# Tuning a nanobody against a HicA family toxin

The target is a HicA family toxin from a type II toxin-antitoxin system.

Target sequence: MKMPRNLNGSELVKLLEKVGYQVHHQTGSHVIIKTTQNGENTQSVPNHKPLKIGTLTSILGEVADHLAMDKKALAEQLFRKK

Starting nanobody (VHH): QVQLQESGGGLVQAGGSLRLSCAASGRTFSSYAMGWFRQAPGKEREFVATVSQSGSRVVYADFVKGRFTLSRDNAKNMVYLQMNSLKPEDTAVYYCGARGLPLDYRDESEYDYWGQGTQVTVSS

This is the structural model for those sequences.
Amino acid sequence: MKMPRNLNGSELVKLLEKVGYQVHHQTGSHVIIKTTQNGENTQSVPNHKPLKIGTLTSILGEVADHLAMDKKALAEQLFRKK
Amino acid sequence: QVQLQESGGGLVQAGGSLRLSCAASGRTFSSYAMGWFRQAPGKEREFVATVSQSGSRVVYADFVKGRFTLSRDNAKNMVYLQMNSLKPEDTAVYYCGARGLPLDYRDESEYDYWGQGTQVTVSS
């Protein structure tokens, strides 16, 4: 599935809550999110508006790896219109 | 909606091998990650292994220790669990499950669809 080109960091944080991540704390430039599902995993999401595509792709790759999912399948579930 | 049917169980002596199959029917099999769980009498289902939608990522429970190999064939809508070096403690009903949401794959409550199970009995 194609990656959105205008996704803000805050929007990605909200979407990753659907897969078990919660905000842990915020630095000046990043939101730190963590999950304990399948073990601990921590992601650092920049407060960019929008995120660079490379950054979005990297974060989704790490999340998908943690969830034992294909990145494409994760993206399809996160970015699907309802 | 996915319907799942396991097969390949049976009686085998310790040290032997079995190959379990899980046949899926319904739309969008390739959209689901798949897992195997097992349940011995009087116990809860326990995680055995999971495989991602394309088959590119596989995770095994620690007790597997390289004895089992999980794979899938999306063209045939099949999942296979090759079980080698079987031990009596592997005796259980084995279930395949499908998960669509990217949640805790070790937690049986996170799987949306289940087969009816196939019995594996390993004699000493």

Residues are numbered sequentially along each chain, not by an antibody scheme. Every structure and binding effect described here is computed rather than measured.

The starting design sits on the target through two loops. In CDR2, S52, Q53, S54 and S56 hydrogen bond to the target's loop residue D70, while R57 forms a salt bridge with the target's helical D65. In CDR3, R99 hydrogen bonds to the target's backbone, P102 rests on a hydrophobic patch, and the backbones of L103 and Y105 hold target N38.

## 1. L103Q, D104T and Y105T

Binder L103 and Y105 make backbone hydrogen bonds to target N38, and the tyrosine also lies against target N38, L67 and A68. Binder D104 only grazes target Q37 and N38.

This variant's predicted grip on the target is looser than before. No reliable pose emerges, though threonine plausibly cannot cover the surface that the aromatic ring does. The starting design stays.

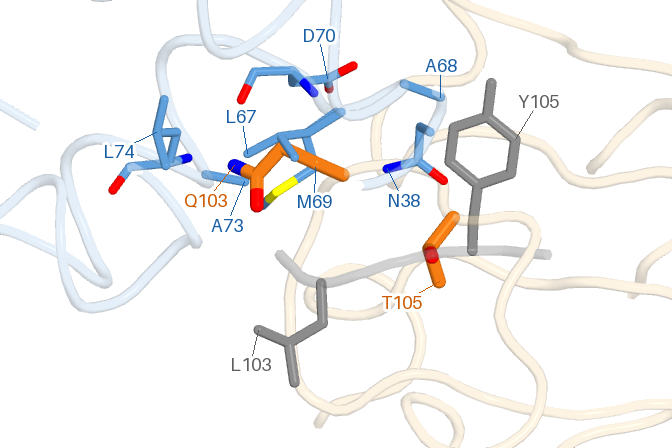
L103Q and Y105T laid onto the earlier pose near target N38, L67 and A68, with old side chains gray, new ones orange and target residues blue. The close-ups each come from a single predicted structure, whose polar contacts are dashed; some don't hold up in repeat predictions, and the text doesn't count them.

## 2. T50S and S54T

Binder T50 brushes target A68, while S54 hydrogen bonds to target D70 through both backbone and side chain.

The pair yields a binder predicted to grip less firmly than the starting design, which is kept. The variant's placement is uncertain. Threonine retains a hydroxyl, but its extra methyl may crowd the turn around target D70.

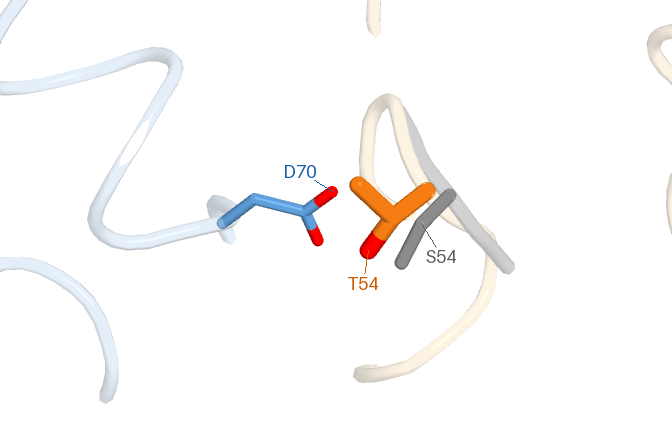
S54T laid onto the earlier pose beside target D70.

## 3. S52Y and P102L

Binder S52 touches target M69 and hydrogen bonds to D70. Binder P102 nestles against target V19, L67, M69 and L74.

These mutations are expected to weaken binding and are dropped. The new contacts cannot be assigned, but both side chains grow, and either could overfill a close-fitting site.

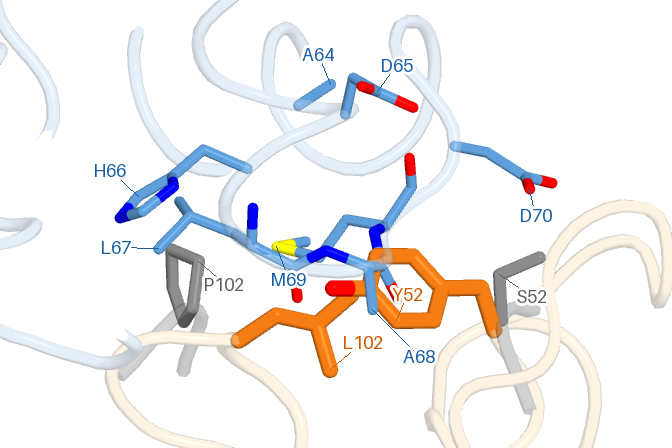
P102L and S52Y overlaid on the earlier pose near target L67, M69 and D70.

## 4. L101R and D104N

Both CDR3 residues lie at the interface's edge: L101 skims target Q77, and D104 skims target Q37 and N38.

Introduce the pair and what you get is a predicted improvement in binding, making this the best design so far. Binder R101 lightly touches target M69 and Q77, and N104 keeps the same faint contacts, so contacts do not explain the gain. The more positive charge might suit a site bearing the target's acidic D65 and D70.

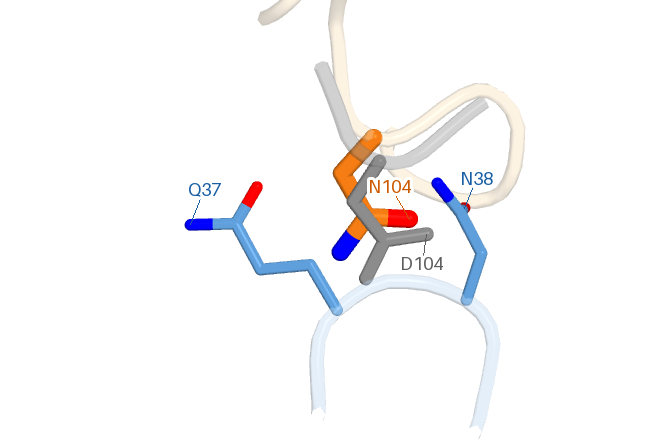
D104N beside target Q37 and N38.

## 5. R101G and Y105L

Binder R101 is in marginal contact with target M69 and Q77. Binder Y105 covers target N38, L67 and A68, with a backbone hydrogen bond to the first.

Once these mutations are introduced, the modelled interaction weakens, so design 4 stands. There is no dependable pose. Glycine may loosen CDR3, and leucine may be a poor substitute for a flat ring.

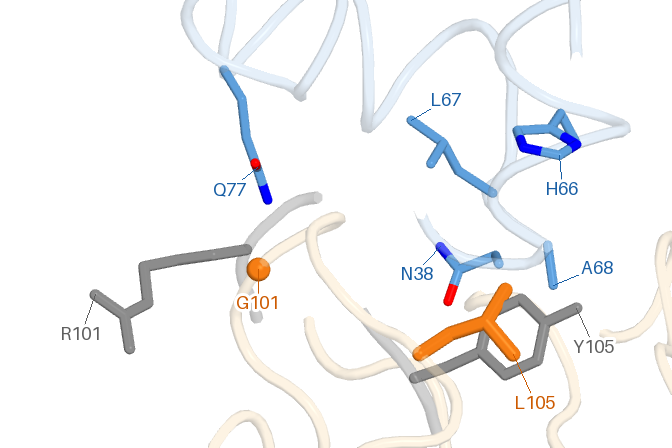
Y105L and R101G with target N38, L67, A68 and Q77.

## 6. S54Y and P102K

Binder S54 hydrogen bonds to target D70, and in design 4, P102 rests on target V19, M69, L74 and Q77.

The variant's computed grip is far looser than before, and it is discarded. Its pose is unresolved. Lysine would bring a charge onto a largely nonpolar patch, while tyrosine would remove the short hydroxyl side chain that reaches target D70.

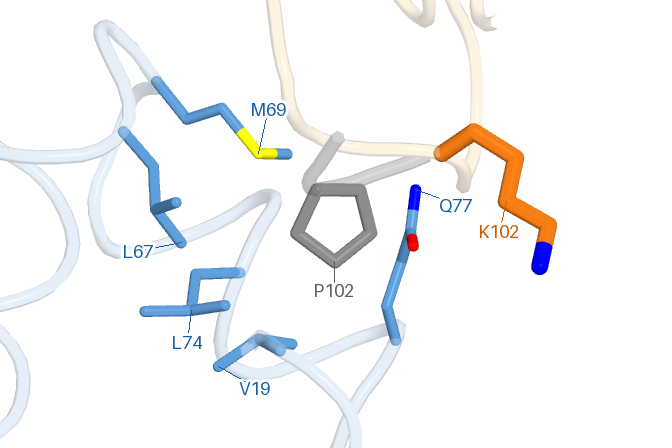
P102K laid onto the earlier pose among target V19, M69, L74 and Q77.

## 7. S52R and N104T

Binder S52 lies against target M69 and bonds to D70, whereas binder N104 hardly meets target Q37 and N38.

These mutations yield a binder predicted to grip far less firmly than the best design so far, and neither is kept. With no trustworthy pose, one inference is that arginine is too long for position 52, even with an acidic partner nearby.

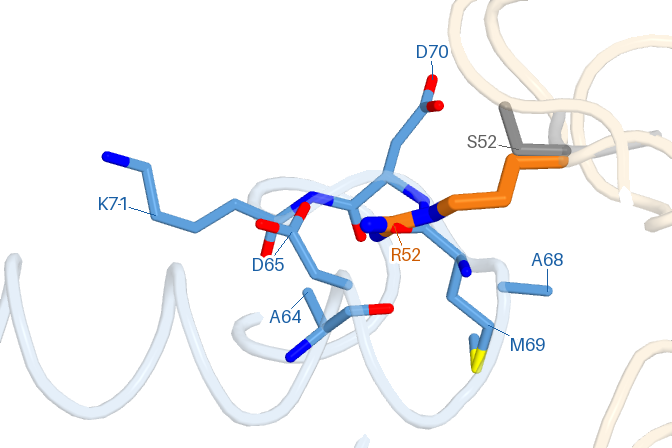
S52R overlaid on the earlier pose near target D65, M69 and D70.

## 8. R99T and G100A

Binder R99 hydrogen bonds to the backbone of target L67 and A68. The backbone of binder G100 bonds to target Q77.

The pair is expected to weaken binding greatly, leaving design 4 in place. The variant cannot be placed with confidence, but threonine is probably too short to reach the target loop as arginine does.

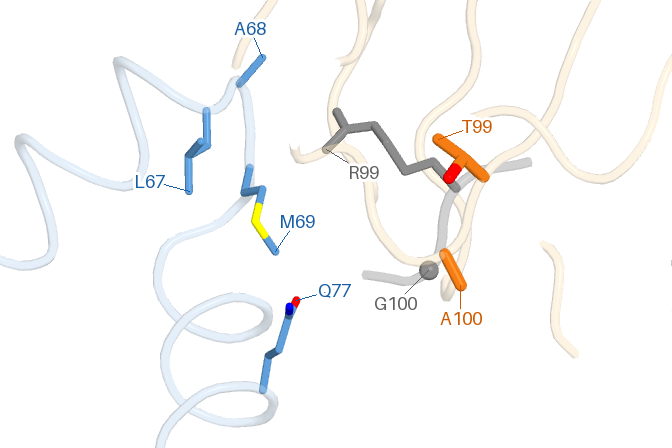
R99T and G100A with target L67, A68, M69 and Q77.

## 9. A33G and T50D

Binder A33, in CDR1, and T50, in CDR2, each make only glancing contact with target A68.

Introduce both mutations and you get a steep decline in predicted binding, so they are set aside. No clear pose results, and such faint original contacts do not explain the loss. These residues may support the binding loops, or aspartate may be costly to bury.

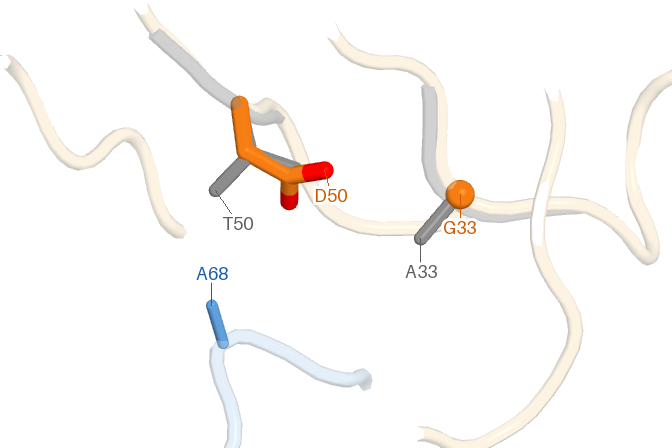
T50D and A33G laid onto the earlier pose beside target A68.

## 10. S52A and G100K

Binder S52 contacts target M69 and hydrogen bonds to D70, while the backbone of binder G100 bonds to target Q77.

Once the pair is introduced, the modelled interaction strengthens greatly. This becomes the best design so far, carrying L101R and D104N as well.

Both hydrogen bonds disappear. Binder A52 still sits against target M69, and K100 only brushes target M69 and Q77. Elsewhere, binder Q53 gains packing against target D70, and binder L103 against target V19. The loops may settle more snugly, with a small methyl group suiting the methionine, although neither mutation can be credited alone.

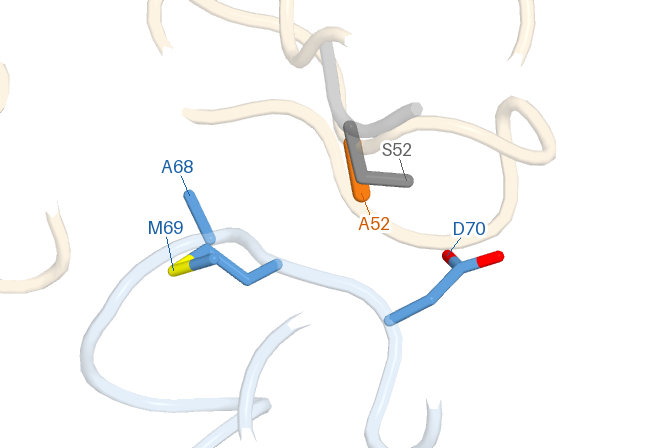
S52A beside target A68, M69 and D70.

## 11. A52W and Q53Y

Binder A52 touches target M69. Binder Q53 hydrogen bonds to the backbone of target D70 and lies along D70 and A73.

This variant's predicted grip is far looser than before, so design 10 stays. No pose is convincing. Adjacent aromatic rings probably crowd CDR2, in keeping with the other designs that put bulk at position 52.

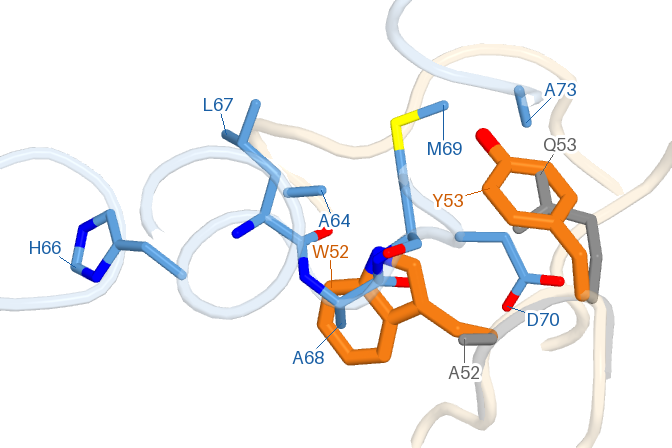
Q53Y and A52W overlaid on the earlier pose near target M69, D70 and A73.

## 12. R99W, L103G and E110N

Binder R99 bonds to the backbone of target L67 and A68. Binder L103 touches target V19 and makes a backbone hydrogen bond to target N38. Binder E110 has no stable target contact.

The three mutations yield a binder predicted to grip more firmly than the best design so far, and all are carried forward.

Binder W99 lies against target A68 and M69, suggesting that broad nonpolar contact can replace arginine's hydrogen bonds. Binder G103 keeps the bond to target N38, which needs no side chain. Binder N104 now presses on target Q37, while Y105 loses its backbone bond to target N38. The mutations' separate contributions are unknown.

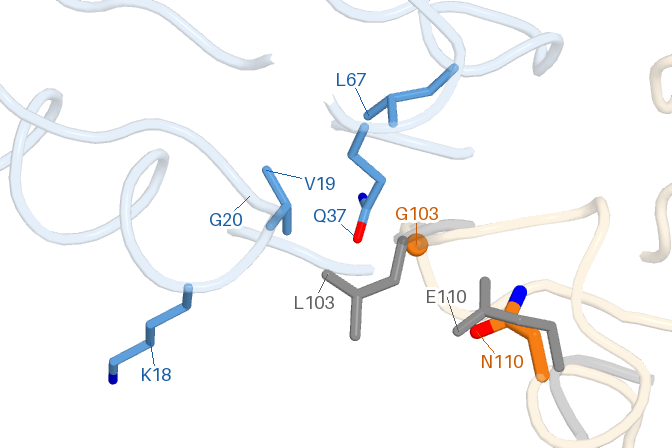
L103G and E110N, with target V19, Q37 and L67 among the residues drawn.

## 13. W99T, K100S and N104H

Binder W99 covers target A68 and M69, K100 grazes target M69 and Q77, and N104 rests on target Q37.

This combination is expected to weaken binding sharply and is not kept. Its contacts are uncertain, but threonine at position 99 again accompanies a large loss, hinting that the position needs reach.

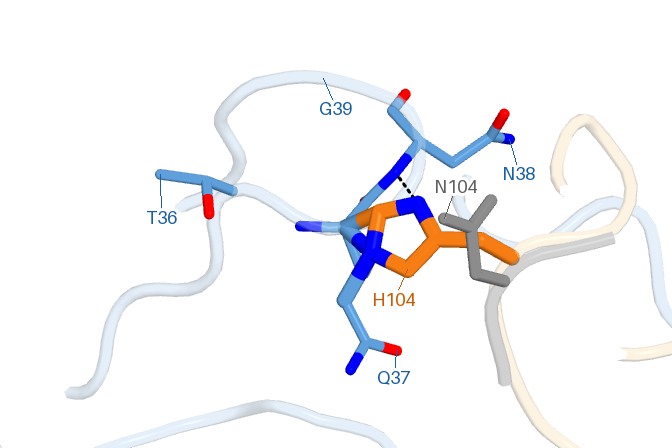
N104H beside target T36, Q37, N38 and G39.

## 14. P102A and E108D

Binder P102 sits on target V19, M69, L74 and Q77, while binder E108 makes no lasting contact.

Introduce these mutations and you get essentially no shift in predicted binding, so design 12 is retained. Binder A102 keeps target V19 and M69, loses L74, and makes a backbone hydrogen bond to target Q77. Binder Y105 regains its backbone bond to target N38. These bonds may offset the reduced packing.

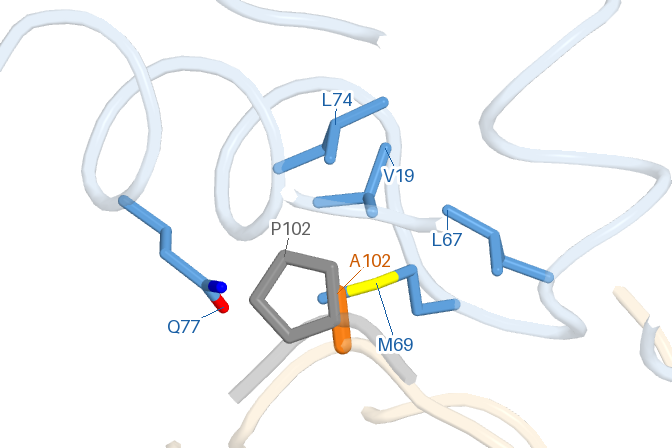
P102A among target V19, M69, L74 and Q77.

## 15. Q53M and P102M

Binder Q53 bonds to the backbone of target D70 and contacts D70 and A73. Binder P102 occupies the patch around target V19 and M69.

Once both methionines are introduced, the computed interaction weakens greatly, and they are dropped. No reliable pose is available. Methionine lacks glutamine's hydrogen-bonding amide and may be too long for position 102, despite being nonpolar.

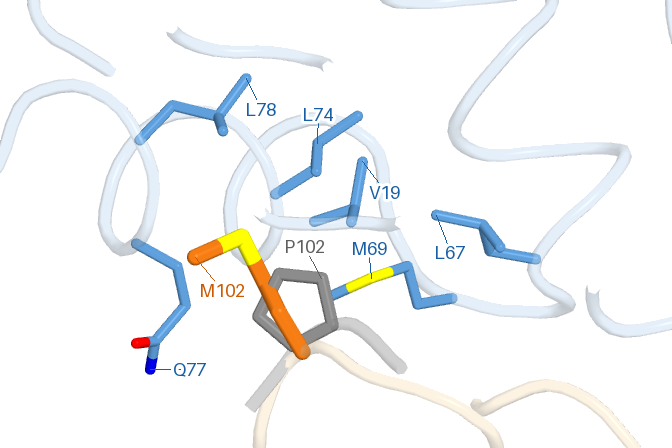
P102M among target V19, L67, M69 and L74.

## 16. S54Y and R101Y

Binder S54 holds target D70 through backbone and side-chain hydrogen bonds, and R101 just reaches target Q77.

The variant's predicted grip is far looser than that of design 12, which stays. Binder Y54 keeps only the backbone bond to target D70, lies against target D70, K72, A73 and E76, and hydrogen bonds to the last. Binder Y101 meets target L67 and M69.

The pose also shifts. The backbones of binder Q53, G55 and S56 gain bonds to target D70, but Q53 loses its bond to that residue's backbone, and binder W99 leaves target A68 and M69. The added contacts apparently cannot make up for those displaced.

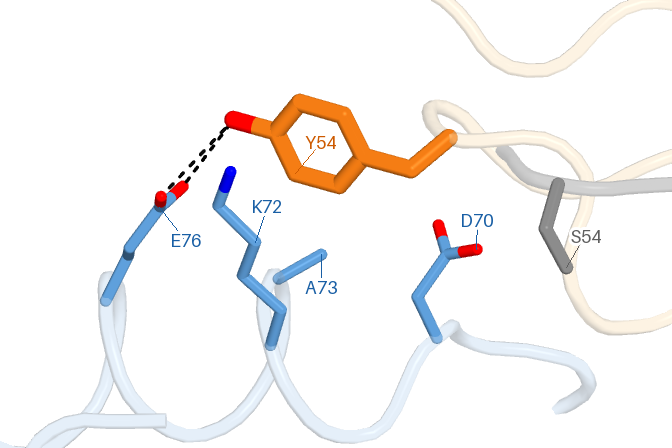
S54Y with target D70, K72, A73 and E76.

## 17. R57L and P102V

Binder R57 engages target D65 through a salt bridge, packing and a hydrogen bond to its backbone. Binder P102 contacts target V19, M69, L74 and Q77.

The pair yields a binder predicted to grip far less firmly than the best design so far, and is discarded. Binder L57 touches target D65 and A68 but makes neither polar link. Binder V102 contacts target V19, L67 and M69, with a backbone bond to target Q77. Binder W99 loses target M69, and N104 loses target Q37. The missing salt bridge is a likely contributor, though branched valine may also disturb CDR3.

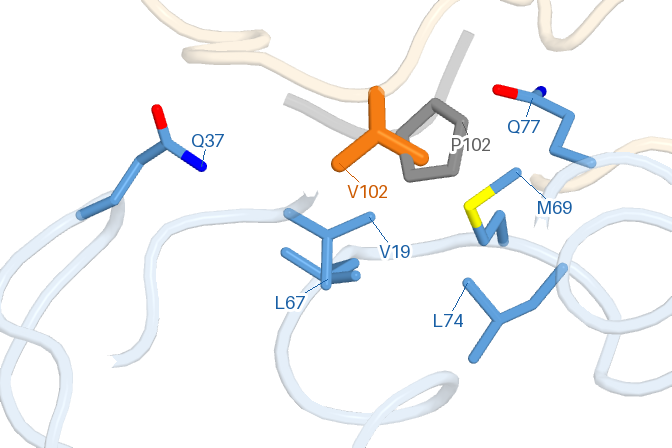
P102V among target V19, L67, M69 and Q77.

## The final design and what this target wants

The best design overall is design 12, with far stronger predicted binding than the start and a confidently modelled interface. It carries S52A, R99W, G100K, L101R, L103G, D104N and E110N.

Final sequence: QVQLQESGGGLVQAGGSLRLSCAASGRTFSSYAMGWFRQAPGKEREFVATVAQSGSRVVYADFVKGRFTLSRDNAKNMVYLQMNSLKPEDTAVYYCGAWKRPGNYRDESNYDYWGQGTQVTVSS

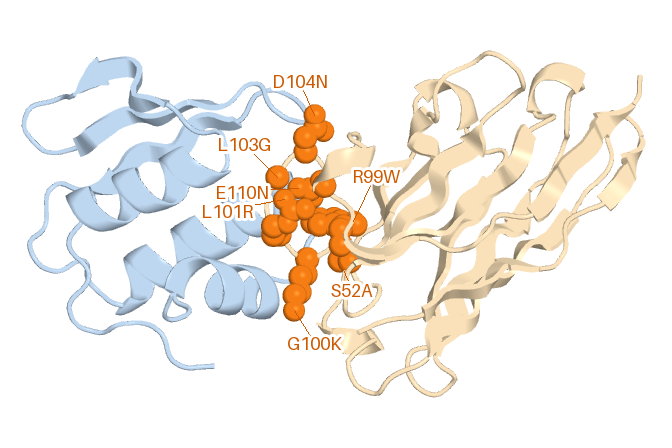
The whole final complex, with the target pale blue, the binder pale orange and side chains that differ from the start as orange spheres.

In CDR2, the predictions favor a small residue at position 52 against target M69, polar Q53, S54 and S56 around target D70, and positively charged R57 opposite target D65.

In CDR3, they favor a large side chain at 99, with tryptophan covering target A68 and M69, and compact proline or alanine at 102 against target V19 and M69. They also favor keeping aromatic Y105 over target N38, L67 and A68. Binder position 103 can hold target N38 by backbone alone, while neutral N104 sits against target Q37. The binder's K100 and R101 accompany predicted gains despite making little contact.

The predictions argue against bulk at binder position 52, replacing the polar side chains at 53, 54 or 57, threonine at 99, larger or charged residues at 102, and losing the ring at 105. Both designs that alter position 50 also lose predicted binding. Because every mutation is tested alongside others, these preferences remain inferences about individual positions.